A phenylalanine begins a run of hydrophobic residues on one loop of the target, a flavodoxin-like domain-containing protein from Chloroflexota. The rest of the site includes a tryptophan, several arginines and a polar loop leading into a helix. All structures and binding effects here are model predictions, and experiments might show otherwise.

The target sequence is: MMNVLVLYQSRNGHTRAAAQAIAQAVQSQRHFASVRSVAEVRSTDVAQADALFIGTWTQGFILFGVKPAGASLWVPALPSLMNKPVGAYCTYRYNPRGSLNKLSDLLMGQGGRIVAQQAFHRDRLDVGMKPFVQSVLDAASGDRL

The starting minibinder, 89 residues long, is: SNLPPGMTEADLQELVLQLRREAGMSQEEAEELARQAEDFKRKHPKAMEELGEKYGDQFDSFLEYPEYREVMARFVRDLRRAQRRARQQ

In silico complex, binder last:
Amino acid sequence: MMNVLVLYQSRNGHTRAAAQAIAQAVQSQRHFASVRSVAEVRSTDVAQADALFIGTWTQGFILFGVKPAGASLWVPALPSLMNKPVGAYCTYRYNPRGSLNKLSDLLMGQGGRIVAQQAFHRDRLDVGMKPFVQSVLDAASGDRL
Amino acid sequence: SNLPPGMTEADLQELVLQLRREAGMSQEEAEELARQAEDFKRKHPKAMEELGEKYGDQFDSFLEYPEYREVMARFVRDLRRAQRRARQQ
Repeated sequence: MMNVLVLYQSRNGHTRAAAQAIAQAVQSQRHFASVRSVAEVRSTDVAQADALFIGTWTQGFILFGVKPAGASLWVPALPSLMNKPVGAYCTYRYNPRGSLNKLSDLLMGQGGRIVAQQAFHRDRLDVGMKPFVQSVLDAASGDRL
Repeated sequence: SNLPPGMTEADLQELVLQLRREAGMSQEEAEELARQAEDFKRKHPKAMEELGEKYGDQFDSFLEYPEYREVMARFVRDLRRAQRRARQQ
């Protein structure tokens, strides 16, 4: 039984809904899940976690580039991720482009070990959810062995 | 960027789709504007960067469709104005 921390940055609740769906999927595997906005997270929350999920929404347009919203500012402000396994996710409208890679690079710079990535269409939060969650839980279980 | 320099044909087709859905353009109008926008970005990257600073963060995955359409209409108007100014220089 693991302690899983699900972090989100959200403006209108869509990414919070994705975070809550991730937590429900984690709980269905008989693990503990806590959901926090990135503004609420403390170093002790990270220290107690066996695995993290960290996500935001997407901004931008194909002519200007698509990016993970605010991540260049809020990711460096997170506590150290202590080389823990991380699933990076985002929510998108049309095409997430390189948003997950950009988010993952920032999270690695904050000490996270990216073990899975998933983009969720804002209207289809369930698509890809189960394999994404399982990949992170499997990696975290392997670390404990 | 997540790709080599310039826009691919797939990128142009995505832009066409967005212009049709959010700016209310015909297929032909959207295709013409998409190629003009790509050409303008290539020839006048600083001017396109200024448009990106103004509009880029307004294109948001959480906007409702009427708001997204309004942002797109304003962007299209300003792009066409920038294109006209560049031709007169």

The binder's four helices meet the target's Phe61, Ile62, Leu63 and Phe64, while the loop between helices 3 and 4 runs along target Trp57 to Gly60. Each mutant is compared with the parent, the best design so far, from which it is made.

The first mutant carries K41L, and computed binding goes down sharply. In the parent, Lys41 of helix 2 hydrogen-bonds to the backbone of target Leu63. A leucine side chain cannot donate that bond, which may be part of the cost, but the mutant has no reliable pose to inspect.

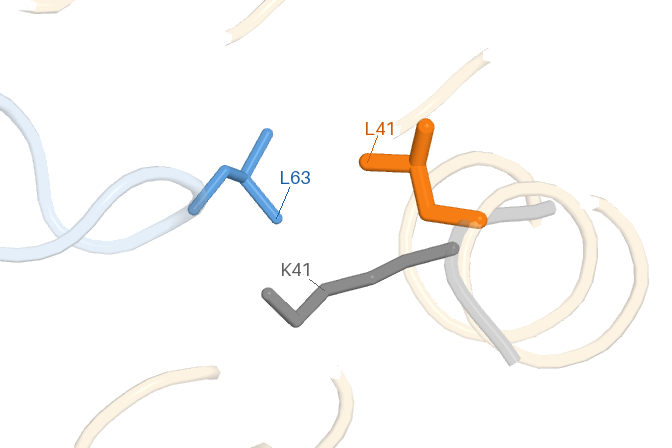
K41L near target Leu63, overlaid on the parent's pose, with the old side chain gray, the new one orange and the target's residues blue. In every panel, a dashed line is a polar contact in that particular model; some don't hold up in repeat predictions, and the text doesn't count them.

With F75H, the predicted effect is strongly negative. Binder Phe75, in helix 4, rests against the target's Phe61, Leu63 and Phe64. Histidine keeps a ring but is smaller and more polar, probably a poor match for this oily patch. Again the mutant's placement is uncertain.

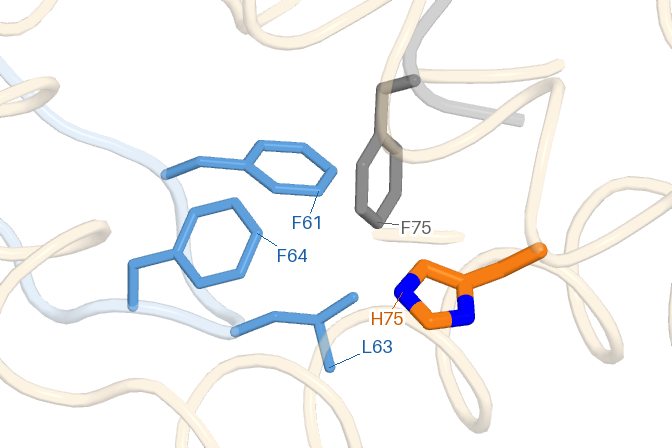
F75H overlaid on the parent's pose, with target Phe61, Leu63 and Phe64.

F62D sends computed binding up by a large margin. The binder's loop residue Phe62 lay against target Asn12, His14, Thr15 and Trp57, whereas aspartate hydrogen-bonds to the backbone of target Arg11, Asn12 and His14. Backbone NH groups at the start of a helix often cradle anions, which likely explains the gain. This mutant becomes the parent.

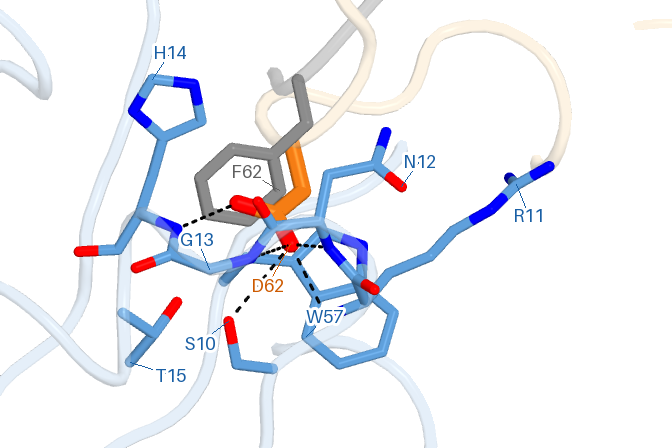
F62D beside the target's Ser10 to Thr15 and Trp57.

Next door, S61W has a large negative predicted effect. Binder Ser61 hydrogen-bonds to the side chain of target Thr58 and the backbones of Thr58 and Thr91. Tryptophan keeps the main-chain pairing and reaches the backbone of target Gly60, but gives up the hydroxyl's bonds. The spot seems suited to something small and polar.

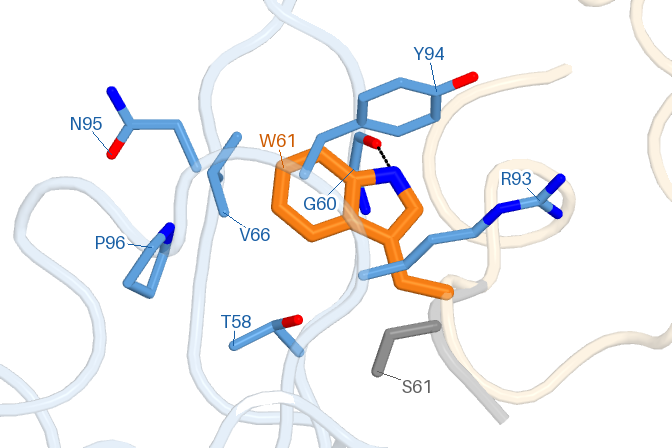
S61W with target Thr58, Gly60, Arg93 and Tyr94.

When G56V and S61K come together, computed binding goes far down. Binder Gly56, in helix 3, pairs backbone to backbone with target Gly60. Valine might crowd that approach, and lysine might not fit where serine did, but without a dependable pose neither edit can be singled out.

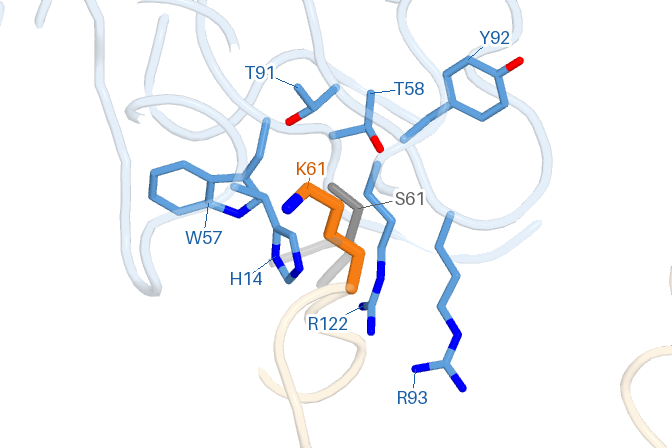
S61K with target Trp57, Thr58, Thr91 and Tyr92.

The predicted effect of Y68Q is negative. In helix 4, binder Tyr68 leans on target Arg93. Glutamine still touches the arginine and adds a hydrogen bond, yet the backbone of binder Leu63 loses its own bond to that residue. A new contact need not be a net gain.

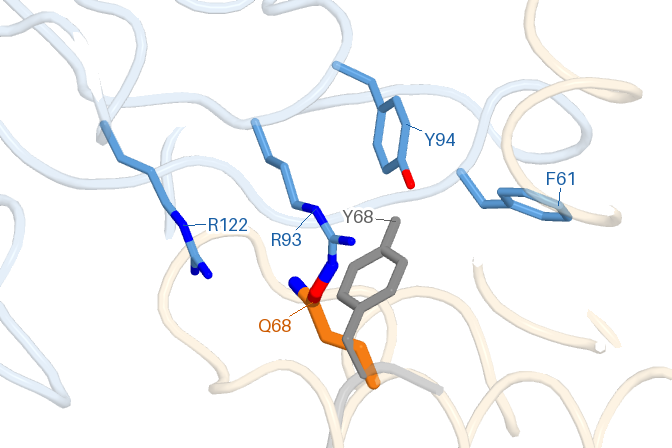
Y68Q with target Phe61, Arg93, Tyr94 and Arg122.

Pairing E22Q with L63F takes computed binding down steeply. Binder Glu22, in helix 1, forms a salt bridge with target Arg93 and a hydrogen bond with Tyr94, and neutral glutamine keeps neither. The new binder Phe63 reaches target Arg11 but lacks leucine's backbone bond to target Arg122. Binder Gly56 also loses its pairing, so several losses could contribute.

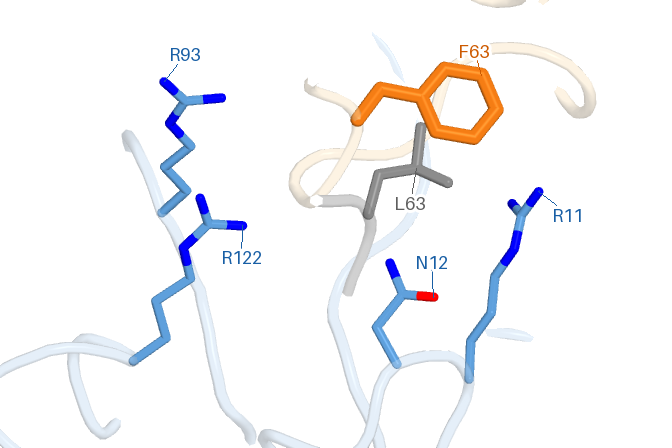
L63F with target Arg11, Asn12, Arg93 and Arg122.

For L63Q with Y68W, the predicted effect is strongly negative. The local contacts do not explain it: binder Gln63 keeps the backbone bonds to target Arg93 and Arg122, and Trp68 still lies on Arg93. Farther away, binder Glu14, Leu15 and Gln18 lose some packing, perhaps because helix 1 shifts.

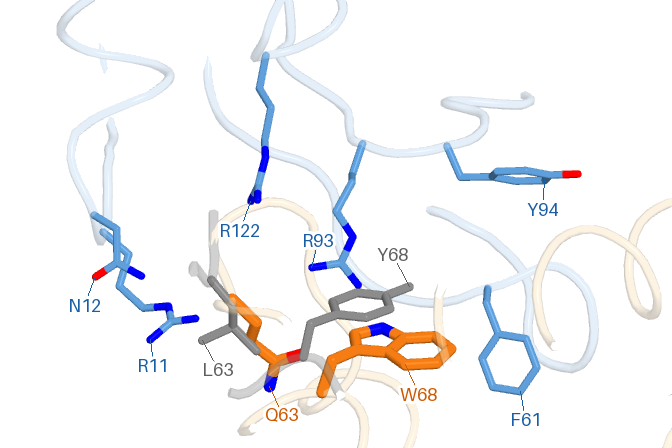
L63Q and Y68W with target Arg11, Arg93, Tyr94 and Arg122.

L51F plus L63M leaves computed binding about level. Either side chain at binder position 51, in helix 3, contacts target Phe64. Methionine in the loop keeps the backbone bond to target Arg122 but not to Arg93. Added packing by binder Met48 and Tyr55 may offset that loss, and the parent stays.

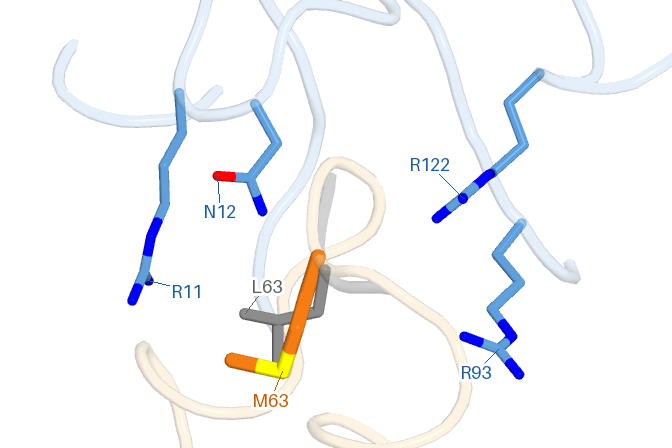
L63M with target Arg11, Asn12, Arg93 and Arg122.

In the mutant with E64K and Y68N, computed binding goes down a long way. Binder Glu64, in the loop, has a salt bridge to target Arg122, which the like-charged lysine only grazes. Binder Asn68 hydrogen-bonds to target Arg93, as glutamine did. Charge reversal and loss of the ring may both matter.

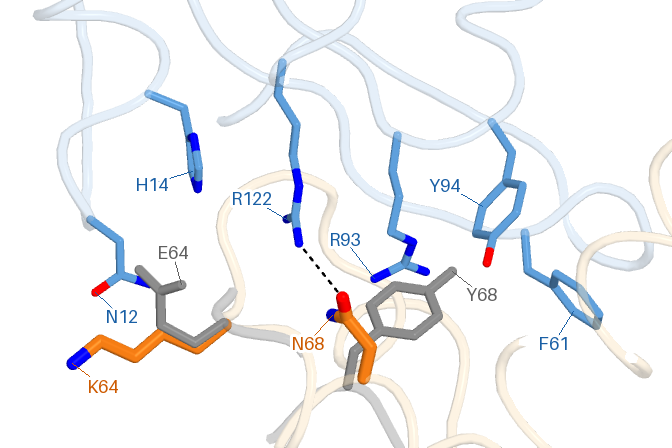
E64K and Y68N with target Arg93, Tyr94 and Arg122.

Q18L and D62H together have a negative predicted effect. Leucine in helix 1 preserves glutamine's contacts with target Phe61 and Tyr94. Histidine hydrogen-bonds to target Asn12, Thr15 and Thr91, but lacks aspartate's bonds to the target backbone. That fits a preference for an anion, although the edits are not separated.

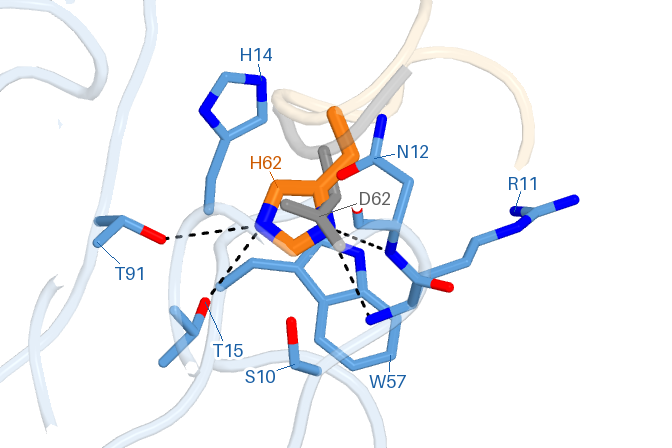
D62H with target Asn12, His14, Thr15, Trp57 and Thr91.

With R21W and G52S, computed binding goes down. Binder position 21, in helix 1, only brushes target Tyr94 with either side chain, while serine in helix 3 makes fuller contact with target Phe64 than glycine did. Neither explains the decline, though the binder's loop loses some contact with target Thr58 and Arg93.

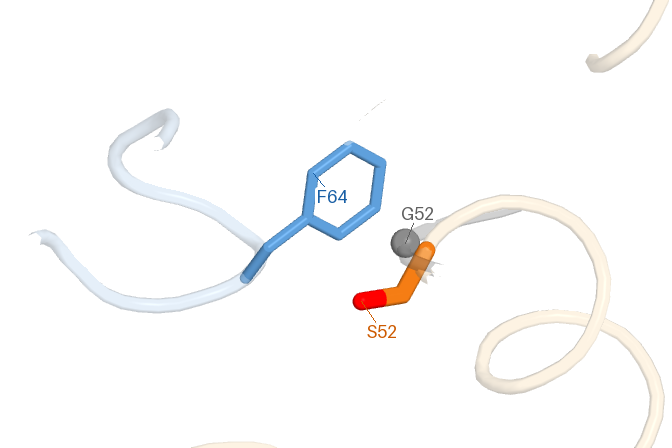
G52S beside target Phe64.

D11G and K41A both shorten side chains, and the predicted effect is negative. Binder Asp11, in helix 1, touches target Ile62 and forms a salt bridge with Arg97. Glycine retains almost none of this, and alanine lacks Lys41's bond to target Leu63. The drop is milder than for K41L, suggesting that leucine cost more than a hydrogen bond.

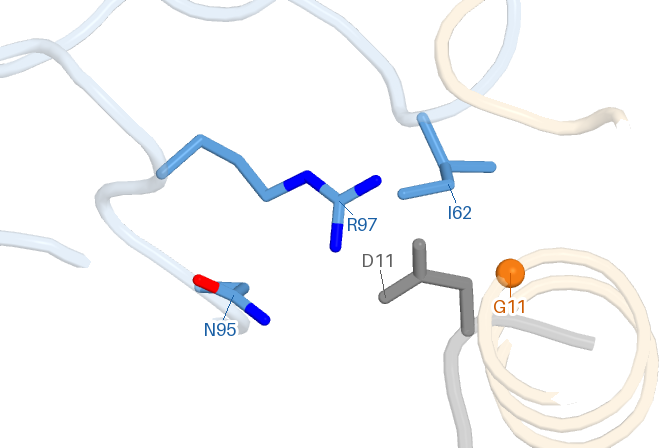
D11G with target Ile62, Asn95 and Arg97.

Combining L19F with Y65D moves computed binding up. Binder Tyr65, in helix 4, lay against target Arg93 and hydrogen-bonded to Asp123, whereas aspartate makes a salt bridge with Arg93. In helix 1, Phe19 just reaches target Phe61, where leucine had no lasting contact. The charge pair is a plausible contributor, but neither edit is tested alone. Both pass into the new parent.

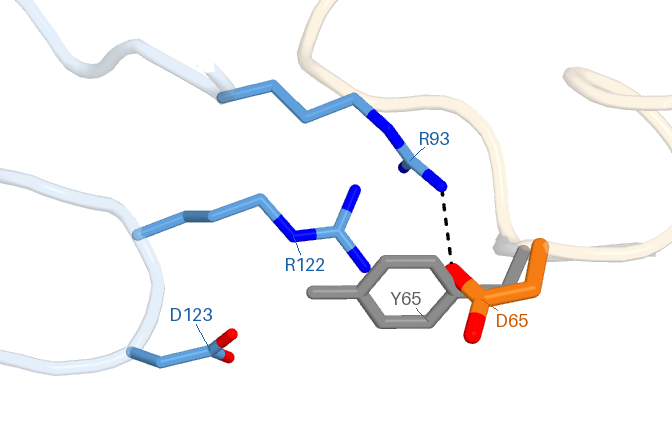
Y65D with target Arg93, Arg122 and Asp123.

F59Y adds a hydroxyl, and computed binding goes down sharply. The binder's loop residue Phe59 nestles against target Gly60, Phe61 and Phe64. Tyrosine keeps the backbone pairing with Gly60 but loses Phe64. A polar tip is probably costly among these hydrophobic groups.

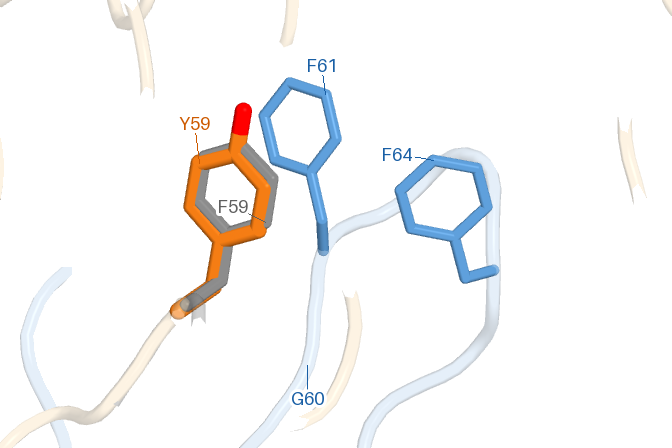
F59Y with target Gly60, Phe61 and Phe64.

For E14K, the predicted effect is negative. Binder Glu14, in helix 1, touches target Ile62 and hydrogen-bonds to Asn95, while lysine merely rests against Asn95. Its positive charge may also be unwelcome near target Arg97.

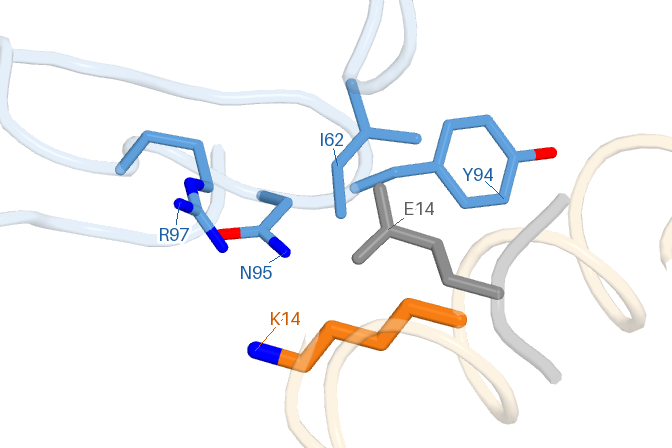
E14K with target Ile62, Tyr94, Asn95 and Arg97.

After R21N, computed binding is essentially unchanged. Asparagine hydrogen-bonds to target Tyr94, which arginine scarcely reached. Such a bond may do little more than replace one with water, and the edit is not kept.

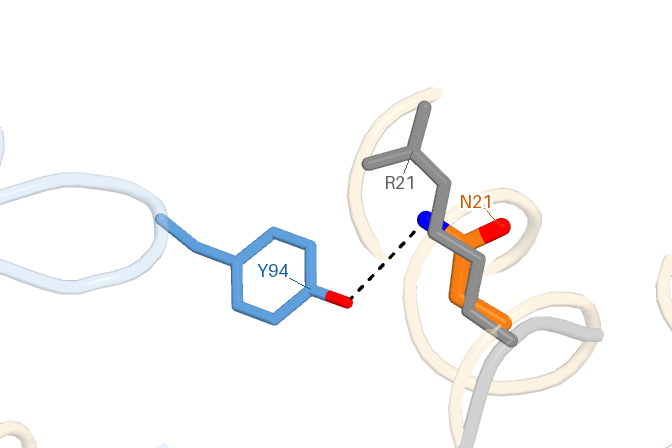
R21N beside target Tyr94.

Y68V brings computed binding down. In this parent, Tyr68 lies against target Arg93 and Tyr94, but valine makes only glancing contact with Arg93. The short, branched side chain apparently cannot cover the surface that the ring does.

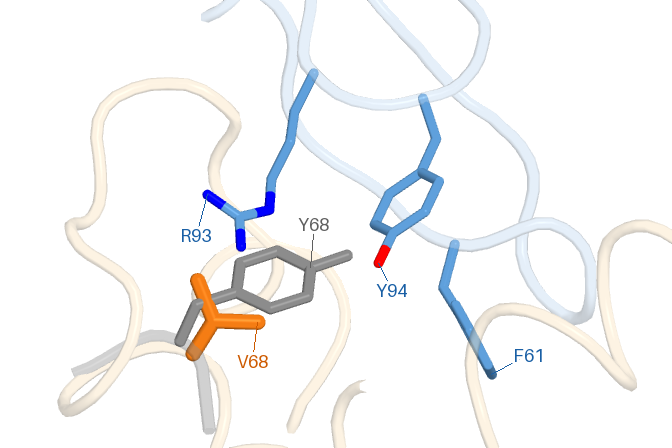
Y68V with target Phe61, Arg93 and Tyr94.

With E38M and D62E, the predicted effect is positive. Binder Glu38, in helix 2, had no stable partner on the target, while methionine settles against target Leu63. Binder Glu62 keeps aspartate's bonds to the target backbone, extends them to Thr15, and bonds to the side chains of target Ser10 and Thr15. Extra hydrophobic cover and the acid's longer reach may both help, and both edits are kept.

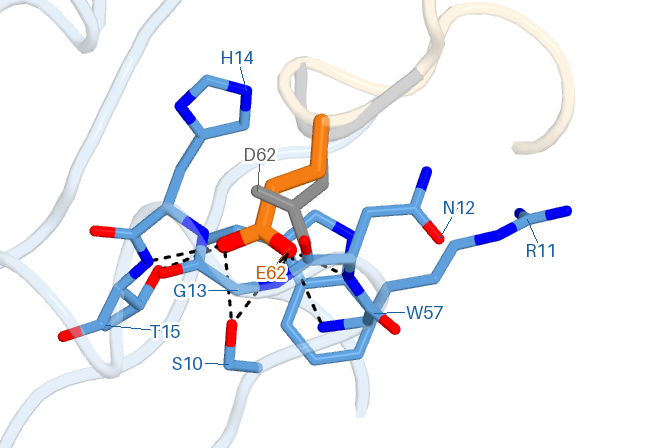
D62E beside the target's Ser10 to Thr15 and Trp57.

This mutant is the best design overall, with computed binding far above that of the start, from which it differs by L19F, E38M, F62E and Y65D.

Its sequence is: SNLPPGMTEADLQELVLQFRREAGMSQEEAEELARQAMDFKRKHPKAMEELGEKYGDQFDSELEDPEYREVMARFVRDLRRAQRRARQQ

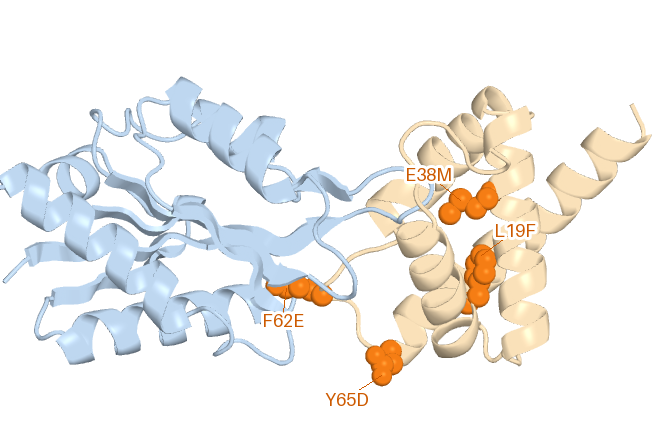
The final complex, with the target pale blue, the binder pale orange and the side chains changed by L19F, E38M, F62E and Y65D as orange spheres.

Against this target, the predictions favor a binder loop with an acid at position 62, facing the backbone of target Arg11 to Thr15, and a small serine at 61, bonded to target Thr58 and Thr91. For the hydrophobic stretch from target Phe61 to Phe64, they favor phenylalanine at binder positions 59 and 75, with Lys41 reaching the target backbone. Methionine at binder position 38 is compatible with that patch, though its own contribution is unresolved.

Around the target's Arg93, Asn95, Arg97 and Arg122, the favored designs carry acids at binder positions 11, 14, 22, 64 and 65, and tyrosine at 68. The predictions argue against bulk at binder position 61, polar rings at 59 or 75, a shorter side chain at 68 and lysine in place of the acids at 14 or 64. They also caution against trading an established contact for a new hydrogen bond without checking what else is lost.